Design notes: a two-helix minibinder against an AHH domain-containing protein

The target is the AHH domain-containing protein from Polyangiaceae bacterium; the sequence shown may be one domain of it.

Target sequence: MKKALENSVFKFKRKAGESTHHIVPIESNVEGAERCRKLLDKLKLNIDEEYNGVFLPMYKNSPNPGGAIVHATLDNPVYYKKVLDSLRKATSQADAIRRLRRIRETLLDGTFYHANL

Starting binder sequence: SLEEMKRRFEERKAAYDRRIVALLDELENAGEEDREAVERKLLDLVKEYQEFVNRDLQAIDRKAAELAAAAQ

The predicted pose of the binder on its target:
């Protein structure tokens, strides 16, 4: 994931105290997570591509000048429901990619839980 | 012990996950007049969950690093 983000056209760079976050996770068993994975598979999206990744502060006390959502807090059922509900609206594979990139933007600017996704 | 800290964290996290799922179900079944109140409860619970994770998961990760360093 890190190389996919850094080598993308967006040229993301991992900052100090940041973790690599999969928007749809590889292994979580929290309610909704497996449904998100199944939807990516149905859409034929690759879970390790840049559109499913973001660099986030790992903990609350990590450097976070942009006010991003803290990575450690995202493994919860509200997060997965919002991701799933957004991806369910996708009208095409390209639209699903745009929605994942929009989700990434709302994680980075801290608006995710209040955003209209 | 680290193992006990991890077990307690997972138990508390599972309890939070169940509370969140119950509120999500309540929100789905809420009438128009109740929706705002349920949404407010849900956002408050998410905030409480974030505080729990920020405190307890970081403590576990520090303890694990401390034990790994001591083993060298």
């Amino acid at each position: 994931m890190k190389k996919a983000l850094e080598n993308s056209v967006f040229k993301f760079k991992r900052k100090a105290g940041e973790s690599t976050h999969h928007i749809v996770p590889i292994e979580s068993n929290v309610e909704g997570a497996e449904r998100c994975r199944k939807l990516l598979d149905k859409l034929k999206l690759n879970i390790d591509e840049e559109y499913n990744g973001v660099f986030l502060p790992m903990y609350k006390n990590s450097p976070n000048p942009g006010g991003a959502i803290v990575h450690a807090t995202l493994d919860n059922p509200v997060y997965y429901k919002k991701v799933l509900d957004s991806l369910r609206k996708a009208t095409s594979q390209a639209d699903a990619i745009r929605r994942l990139r929009r989700i990434r933007e709302t994680l980075l600017d801290g608006t995710f839980y209040h955003a209209n996704l | 012990s680290l193992e006990e800290m991890k077990r307690r964290f997972e138990e508390r996290k599972a309890a939070y996950d169940r509370r969140i799922v119950a509120l999500l179900d309540e929100l789905e079944n809420a009438g128009e007049e109740d929706r705002e109140a349920v949404e407010r409860k849900l956002l408050d619970l998410v905030k409480e969950y974030q505080e729990f994770v920020n405190r307890d998961l970081q403590a576990i990760d520090r303890k694990a690093a401390e034990l790994a360093a001591a083993a060298q």

Every structure and every outcome below is computed, read from modelled complexes and how well their interfaces score; nothing here is measured.

1. The first candidate carries K13E. Looking at K13E, the predicted binding verdict is strongly unfavorable, and the starting design remains the working design. K13 sits on the binder's helix 1, where it packs against target D75, forms a salt bridge with it and hydrogen-bonds to its backbone. With E13 the model no longer settles on a trustworthy arrangement, so no replacement contacts can be read. The likely reason is charge: glutamate is negative, as D75 is, so the attraction becomes repulsion.

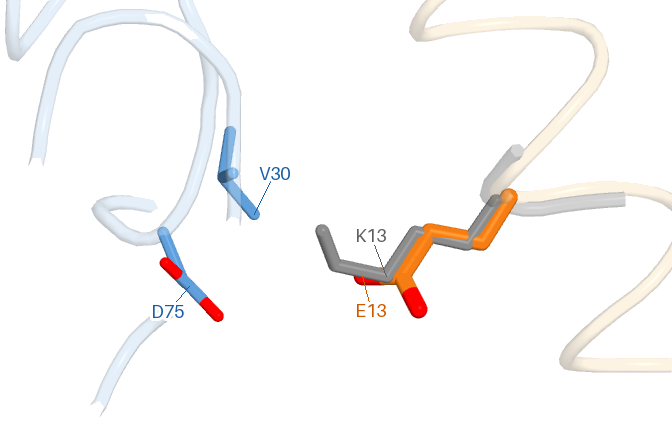
Close-up of K13E beside target residues V30 and D75, with the old side chain in gray, the new one in orange and the target in blue. Only one of the repeated predictions is pictured each time, with dashes for its possible hydrogen bonds; a bond that most other predictions lack is treated as absent in the text.

2. The next candidate combines two substitutions, V21Y on helix 1 and L57M on helix 2. The verdict on V21Y with L57M is much reduced predicted binding, and neither is carried forward. In the working design, binder V21 packs against target E31 and P77, while L57 only grazes Y59 and A72. The changed binder has no reliable modelled placement, so the fate of these contacts is unknown. Tyrosine is far larger than valine and may not fit beside P77, but the two changes arrive together and the loss can't be assigned to either.

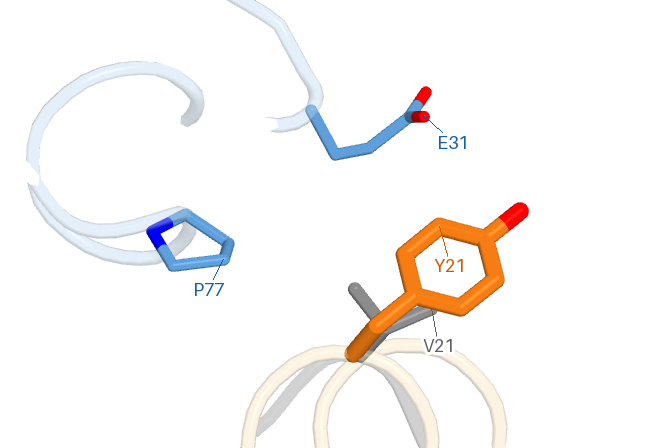
Close-up of V21Y beside target residues E31 and P77.

3. This candidate returns to helix 1 with K13L. Effect on affinity, K13L: detrimental by a wide margin, as predicted, so K13 stays. The lysine's salt bridge and hydrogen bond to target D75 are the contacts at stake, and the model gives no dependable pose with L13 in place. Leucine is roughly as long as the stem of lysine but has no charge and no polar group, so it can make neither interaction. That probably accounts for the loss.

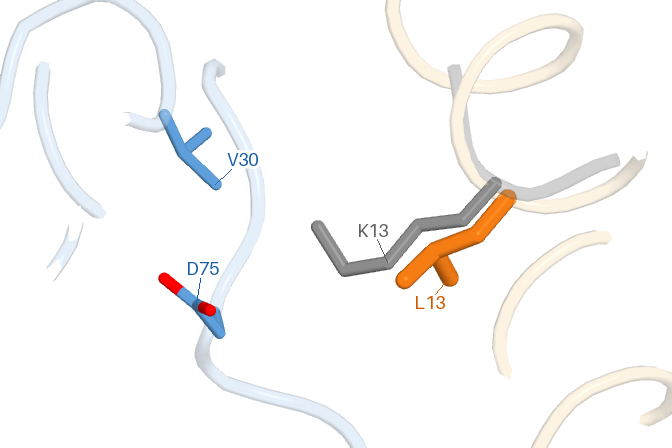
Close-up of K13L beside target residues V30 and D75.

4. Two substitutions on helix 2 come together here, Q58D and L67I. With Q58D and L67I, predicted binding improves, and both enter the working design. Binder Q58 packs against target Y59 and hydrogen-bonds to N61; D58 keeps the hydrogen bond but loses the packing. Residue 67 has no steady contact with the target before or after. Elsewhere, binder D61 gives up its hydrogen bond to Y59. On contacts alone the interface looks slightly poorer, so they don't explain the gain, and the pair can't be separated.

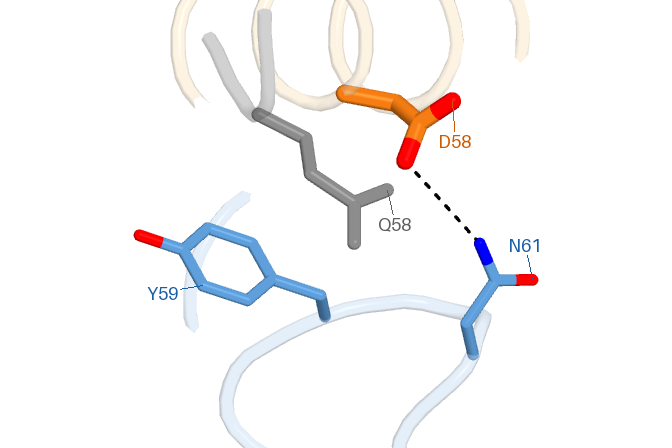
Close-up of Q58D beside target residues Y59 and N61.

5. The candidate is E36D, near the start of helix 2. The E36D substitution is predicted to be neutral with respect to affinity for the target, and the working design keeps E36. Neither the glutamate nor the aspartate holds any steady contact with the target. The two side chains carry the same negative charge and differ only in length, so little change is expected from a position that stands clear of the interface.

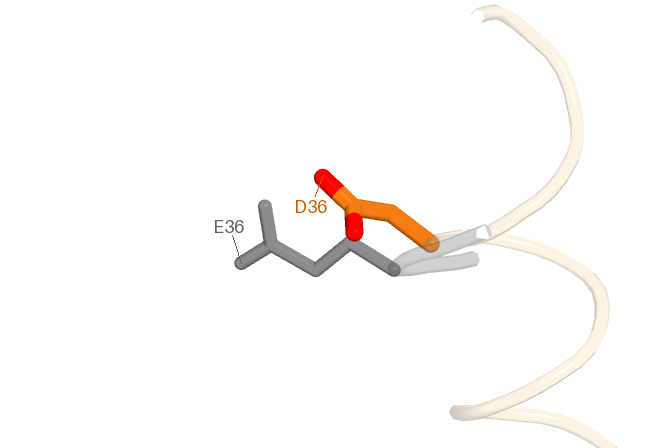
Close-up of E36D, with no target residue close enough to be drawn.

6. Now the change is V53M, on helix 2. Applied to this binder, V53M is predicted to be highly detrimental to binding the target, and V53 is retained. In the working design this valine packs against target A72 and T73, two small residues on a target helix. With methionine there, the modelled complex loses its confident arrangement. Methionine is longer than valine, so the probable problem is size: the space beside A72 and T73 may not take the extra length.

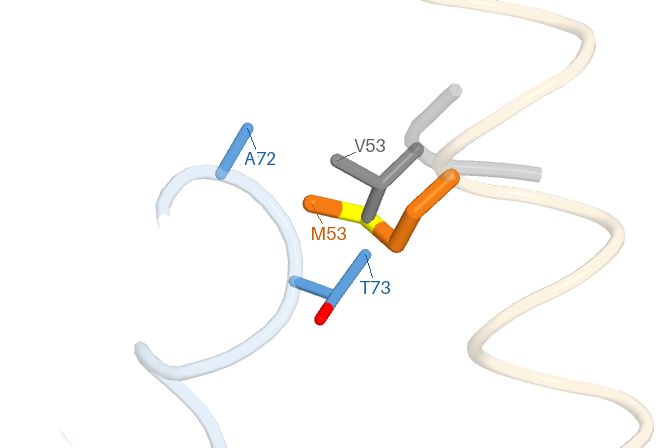
Close-up of V53M beside target residues A72 and T73.

7. V21F goes in alone, on helix 1. Looking at V21F, the predicted binding verdict is strongly unfavorable, and the working design still has V21. The valine packs against target E31 and P77, and with phenylalanine the model can't place the binder with confidence. Phenylalanine is hydrophobic, as valine is, so lost greasiness is not the issue; its bulk is the likelier cause. This single change shows that a large aromatic at position 21 is enough to cost predicted binding, which makes V21Y a plausible contributor to the earlier loss without proving it.

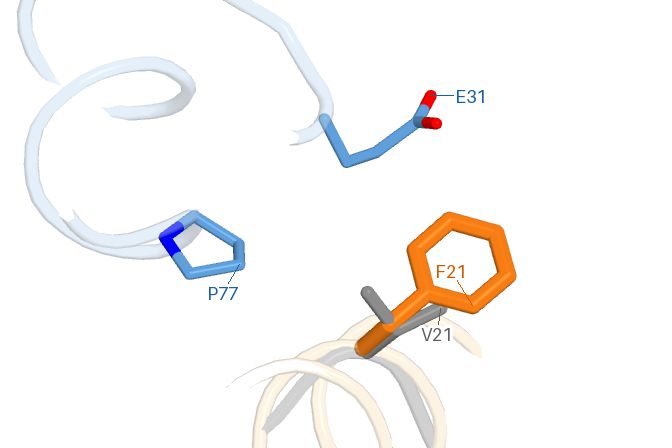
Close-up of V21F beside target residues E31 and P77.

8. The candidate is L42A, on helix 2. The verdict on L42A is reduced predicted binding, a plain loss rather than a collapse, and L42 stays. The leucine packs against target V78. Alanine, with only a methyl group, has no steady contact with the target at all. The inference is simple: the side chain is now too small to cover V78, and a piece of hydrophobic contact disappears.

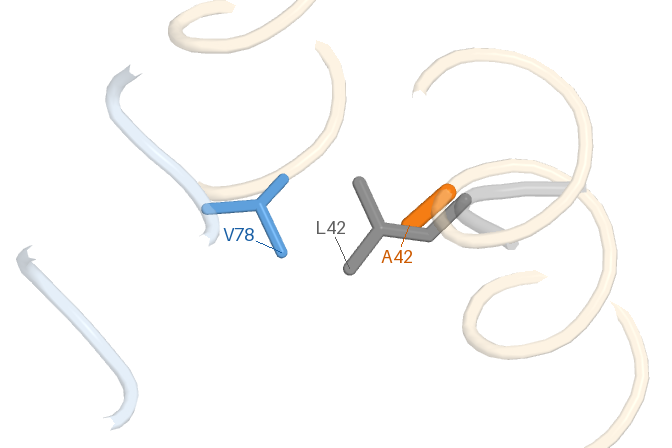
Close-up of L42A beside target residue V78.

9. The same position is tried again with L42I. Effect on affinity, L42I: beneficial, as predicted, and I42 joins the working design. Isoleucine packs against target V78 just as leucine does, while binder D58 loses its hydrogen bond to N61 in this model. Leucine and isoleucine are equal in size and differ in where they branch, so a better fit of shape against V78 is possible, but the listed contacts don't show where the gain comes from.

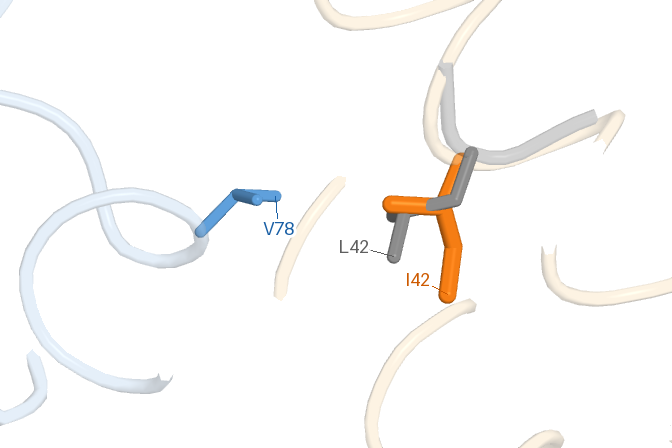
Close-up of L42I beside target residue V78.

10. Here the substitution is Q50N, on helix 2. With Q50N, predicted binding weakens, and the working design keeps Q50. Both the glutamine and the asparagine pack against target T73, so the local contact survives. The differences lie elsewhere: the hydrogen bond from binder D58 to N61 returns, but binder L24 no longer packs against V78, nor L43 against Y113. Asparagine is the shorter side chain, and the binder may settle slightly differently around it, at the expense of hydrophobic packing.

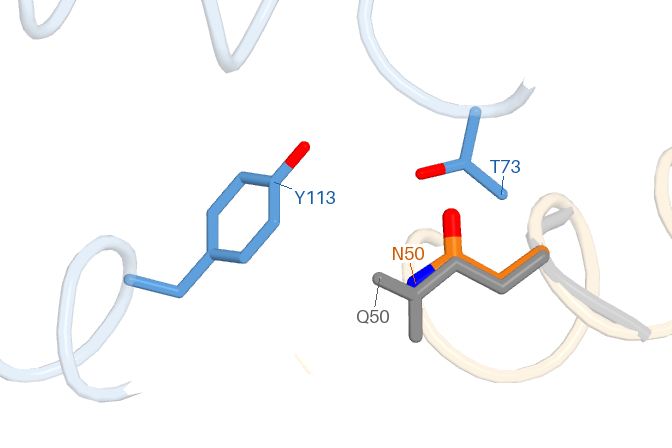
Close-up of Q50N beside target residues T73 and Y113.

11. The candidate is I20L, on helix 1. The I20L substitution is predicted to enhance affinity for the target, and L20 is carried forward. Isoleucine at this position packs against target P77 and V78. Leucine keeps both contacts and adds packing against N76, the loop residue just before P77. The two side chains are equally hydrophobic in broad terms, so the likely benefit is the different branching, which lets leucine touch more of the target surface.

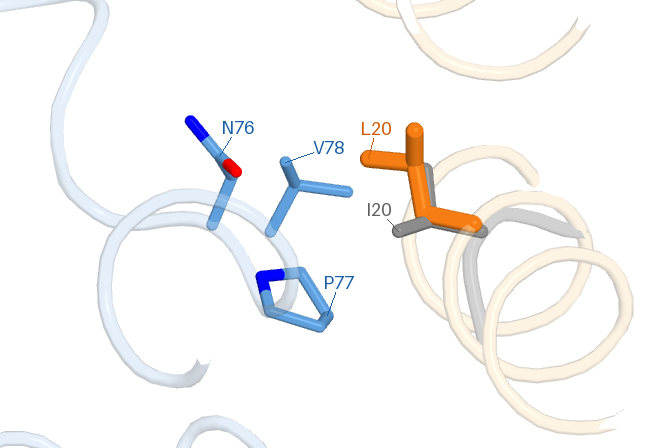
Close-up of I20L beside target residues N76, P77 and V78.

12. F9Y is introduced near the start of helix 1. Applied to this binder, F9Y is predicted to be neutral for binding the target, and F9 remains. Neither aromatic ring has a steady contact with the target. Tyrosine differs from phenylalanine by one hydroxyl group, and with no target residue within reach that group has no evident partner.

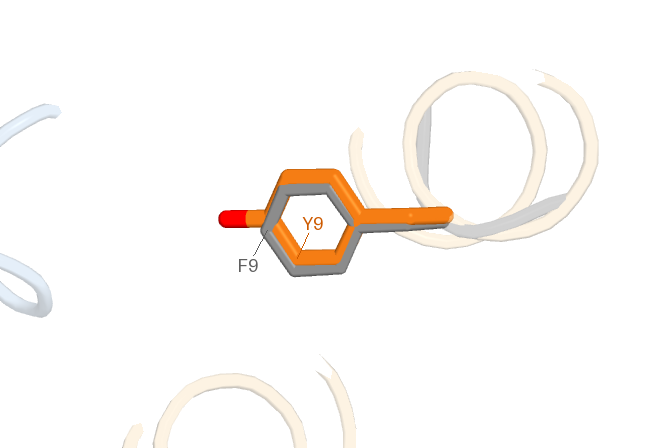
Close-up of F9Y, with no target residue close enough to be drawn.

13. The next substitution is V46I, on helix 2. Looking at V46I, the predicted binding verdict is neutral, and the working design keeps V46. Valine packs against target V78 and Y113, and isoleucine packs against the same two residues. The added carbon is evidently tolerated but brings no new contact, which fits the unchanged result.

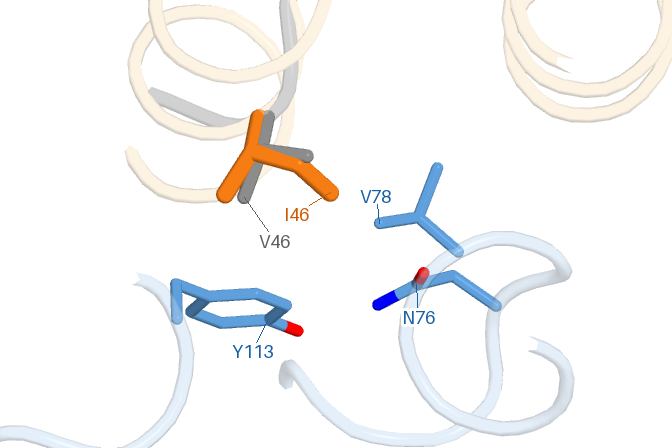
Close-up of V46I beside target residues N76, V78 and Y113.

14. This candidate pairs K13Q on helix 1 with Q50I on helix 2. The verdict on K13Q with Q50I is much reduced predicted binding, and neither is kept. Before the change, K13 holds its salt bridge and hydrogen bond to target D75, and Q50 packs against T73. Afterwards the model offers no pose worth reading. Glutamine is polar but uncharged, so it can't restore the salt bridge, a likely part of the loss; how much Q50I adds is unknown.

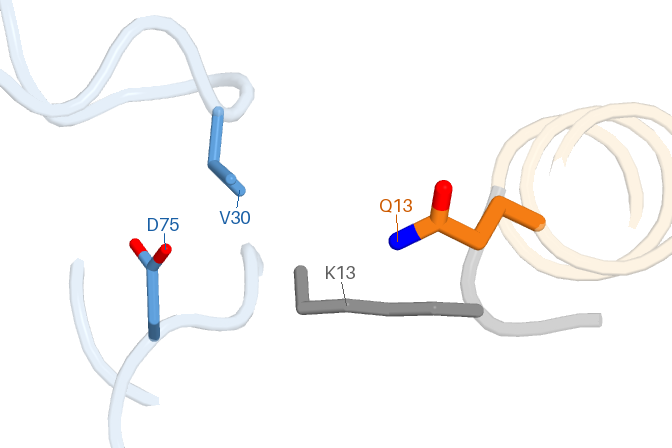
Close-up of K13Q beside target residues V30 and D75.

15. L24K changes a hydrophobic position on helix 1. Effect on affinity, L24K: severely detrimental, as predicted, and L24 stays. The leucine packs against target P77, V78 and K81. With lysine in its place, no confident arrangement emerges. The new positive charge would sit in a mostly hydrophobic patch and near K81, which is also positive, so repulsion and lost greasy contact are the probable cause.

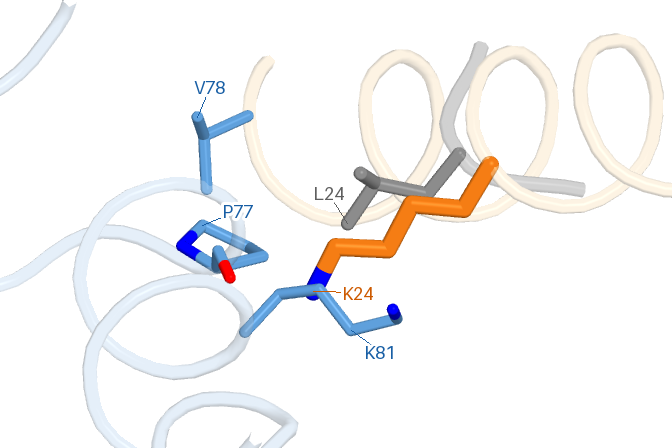
Close-up of L24K, laid onto the earlier design's pose, beside target residues P77, V78 and K81.

16. Two substitutions are made together, D17A on helix 1 and V53N on helix 2. With D17A and V53N, predicted binding weakens severely, and the working design is unchanged. Binder D17 packs against target P77, and V53 against A72 and T73. Neither new residue can be placed with confidence. Asparagine is polar where valine is hydrophobic, which may suit A72 poorly, but the pair doesn't reveal which change does the harm.

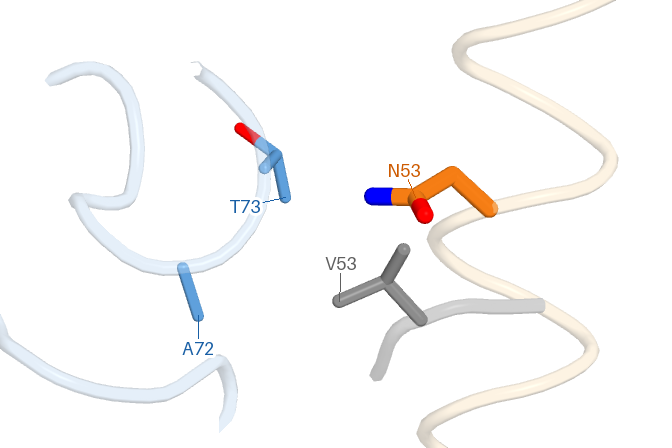
Close-up of V53N beside target residues A72 and T73.

The overall best is the working design after I20L. It carries four substitutions relative to the start, I20L, L42I, Q58D and L67I, and is predicted to bind far better than the starting design.

Final binder sequence: SLEEMKRRFEERKAAYDRRLVALLDELENAGEEDREAVERKILDLVKEYQEFVNRDLDAIDRKAAEIAAAAQ

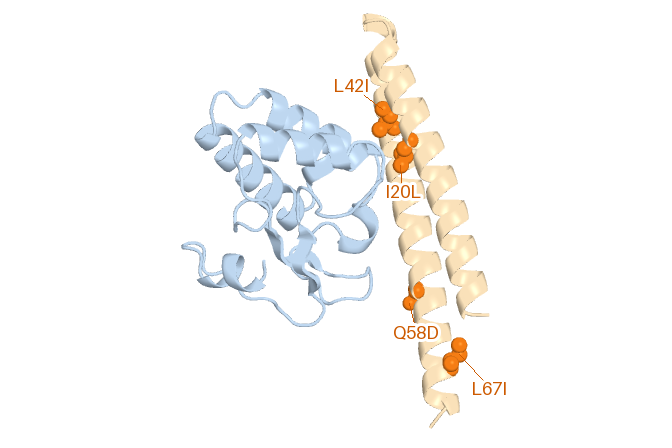
The whole final complex, with the target in pale blue, the binder in pale orange and the side chains that differ from the start as orange spheres.

What this target wants from a binder, as far as the predictions go, is a positive charge facing D75 and a close-fitting hydrophobic surface over P77 and V78. Position 13 favors lysine: acidic and greasy replacements both fail alone, and glutamine fails in company. Positions 20, 24, 42 and 46 favor aliphatic side chains. Leucine does best at 20, isoleucine at 42, and either valine or isoleucine serves at 46; alanine at 42 is too small, and lysine at 24 is to be avoided. Positions 21 and 53 favor compact valine. Phenylalanine at 21 and methionine at 53 each cost predicted binding heavily, while the evidence against tyrosine at 21 and asparagine at 53 comes only from paired changes. Glutamine is preferred over asparagine at 50. Aspartate at 58 can reach N61, though its benefit is not separated from that of L67I. Positions 9 and 36, away from the target, offer little to gain from the conservative changes tried.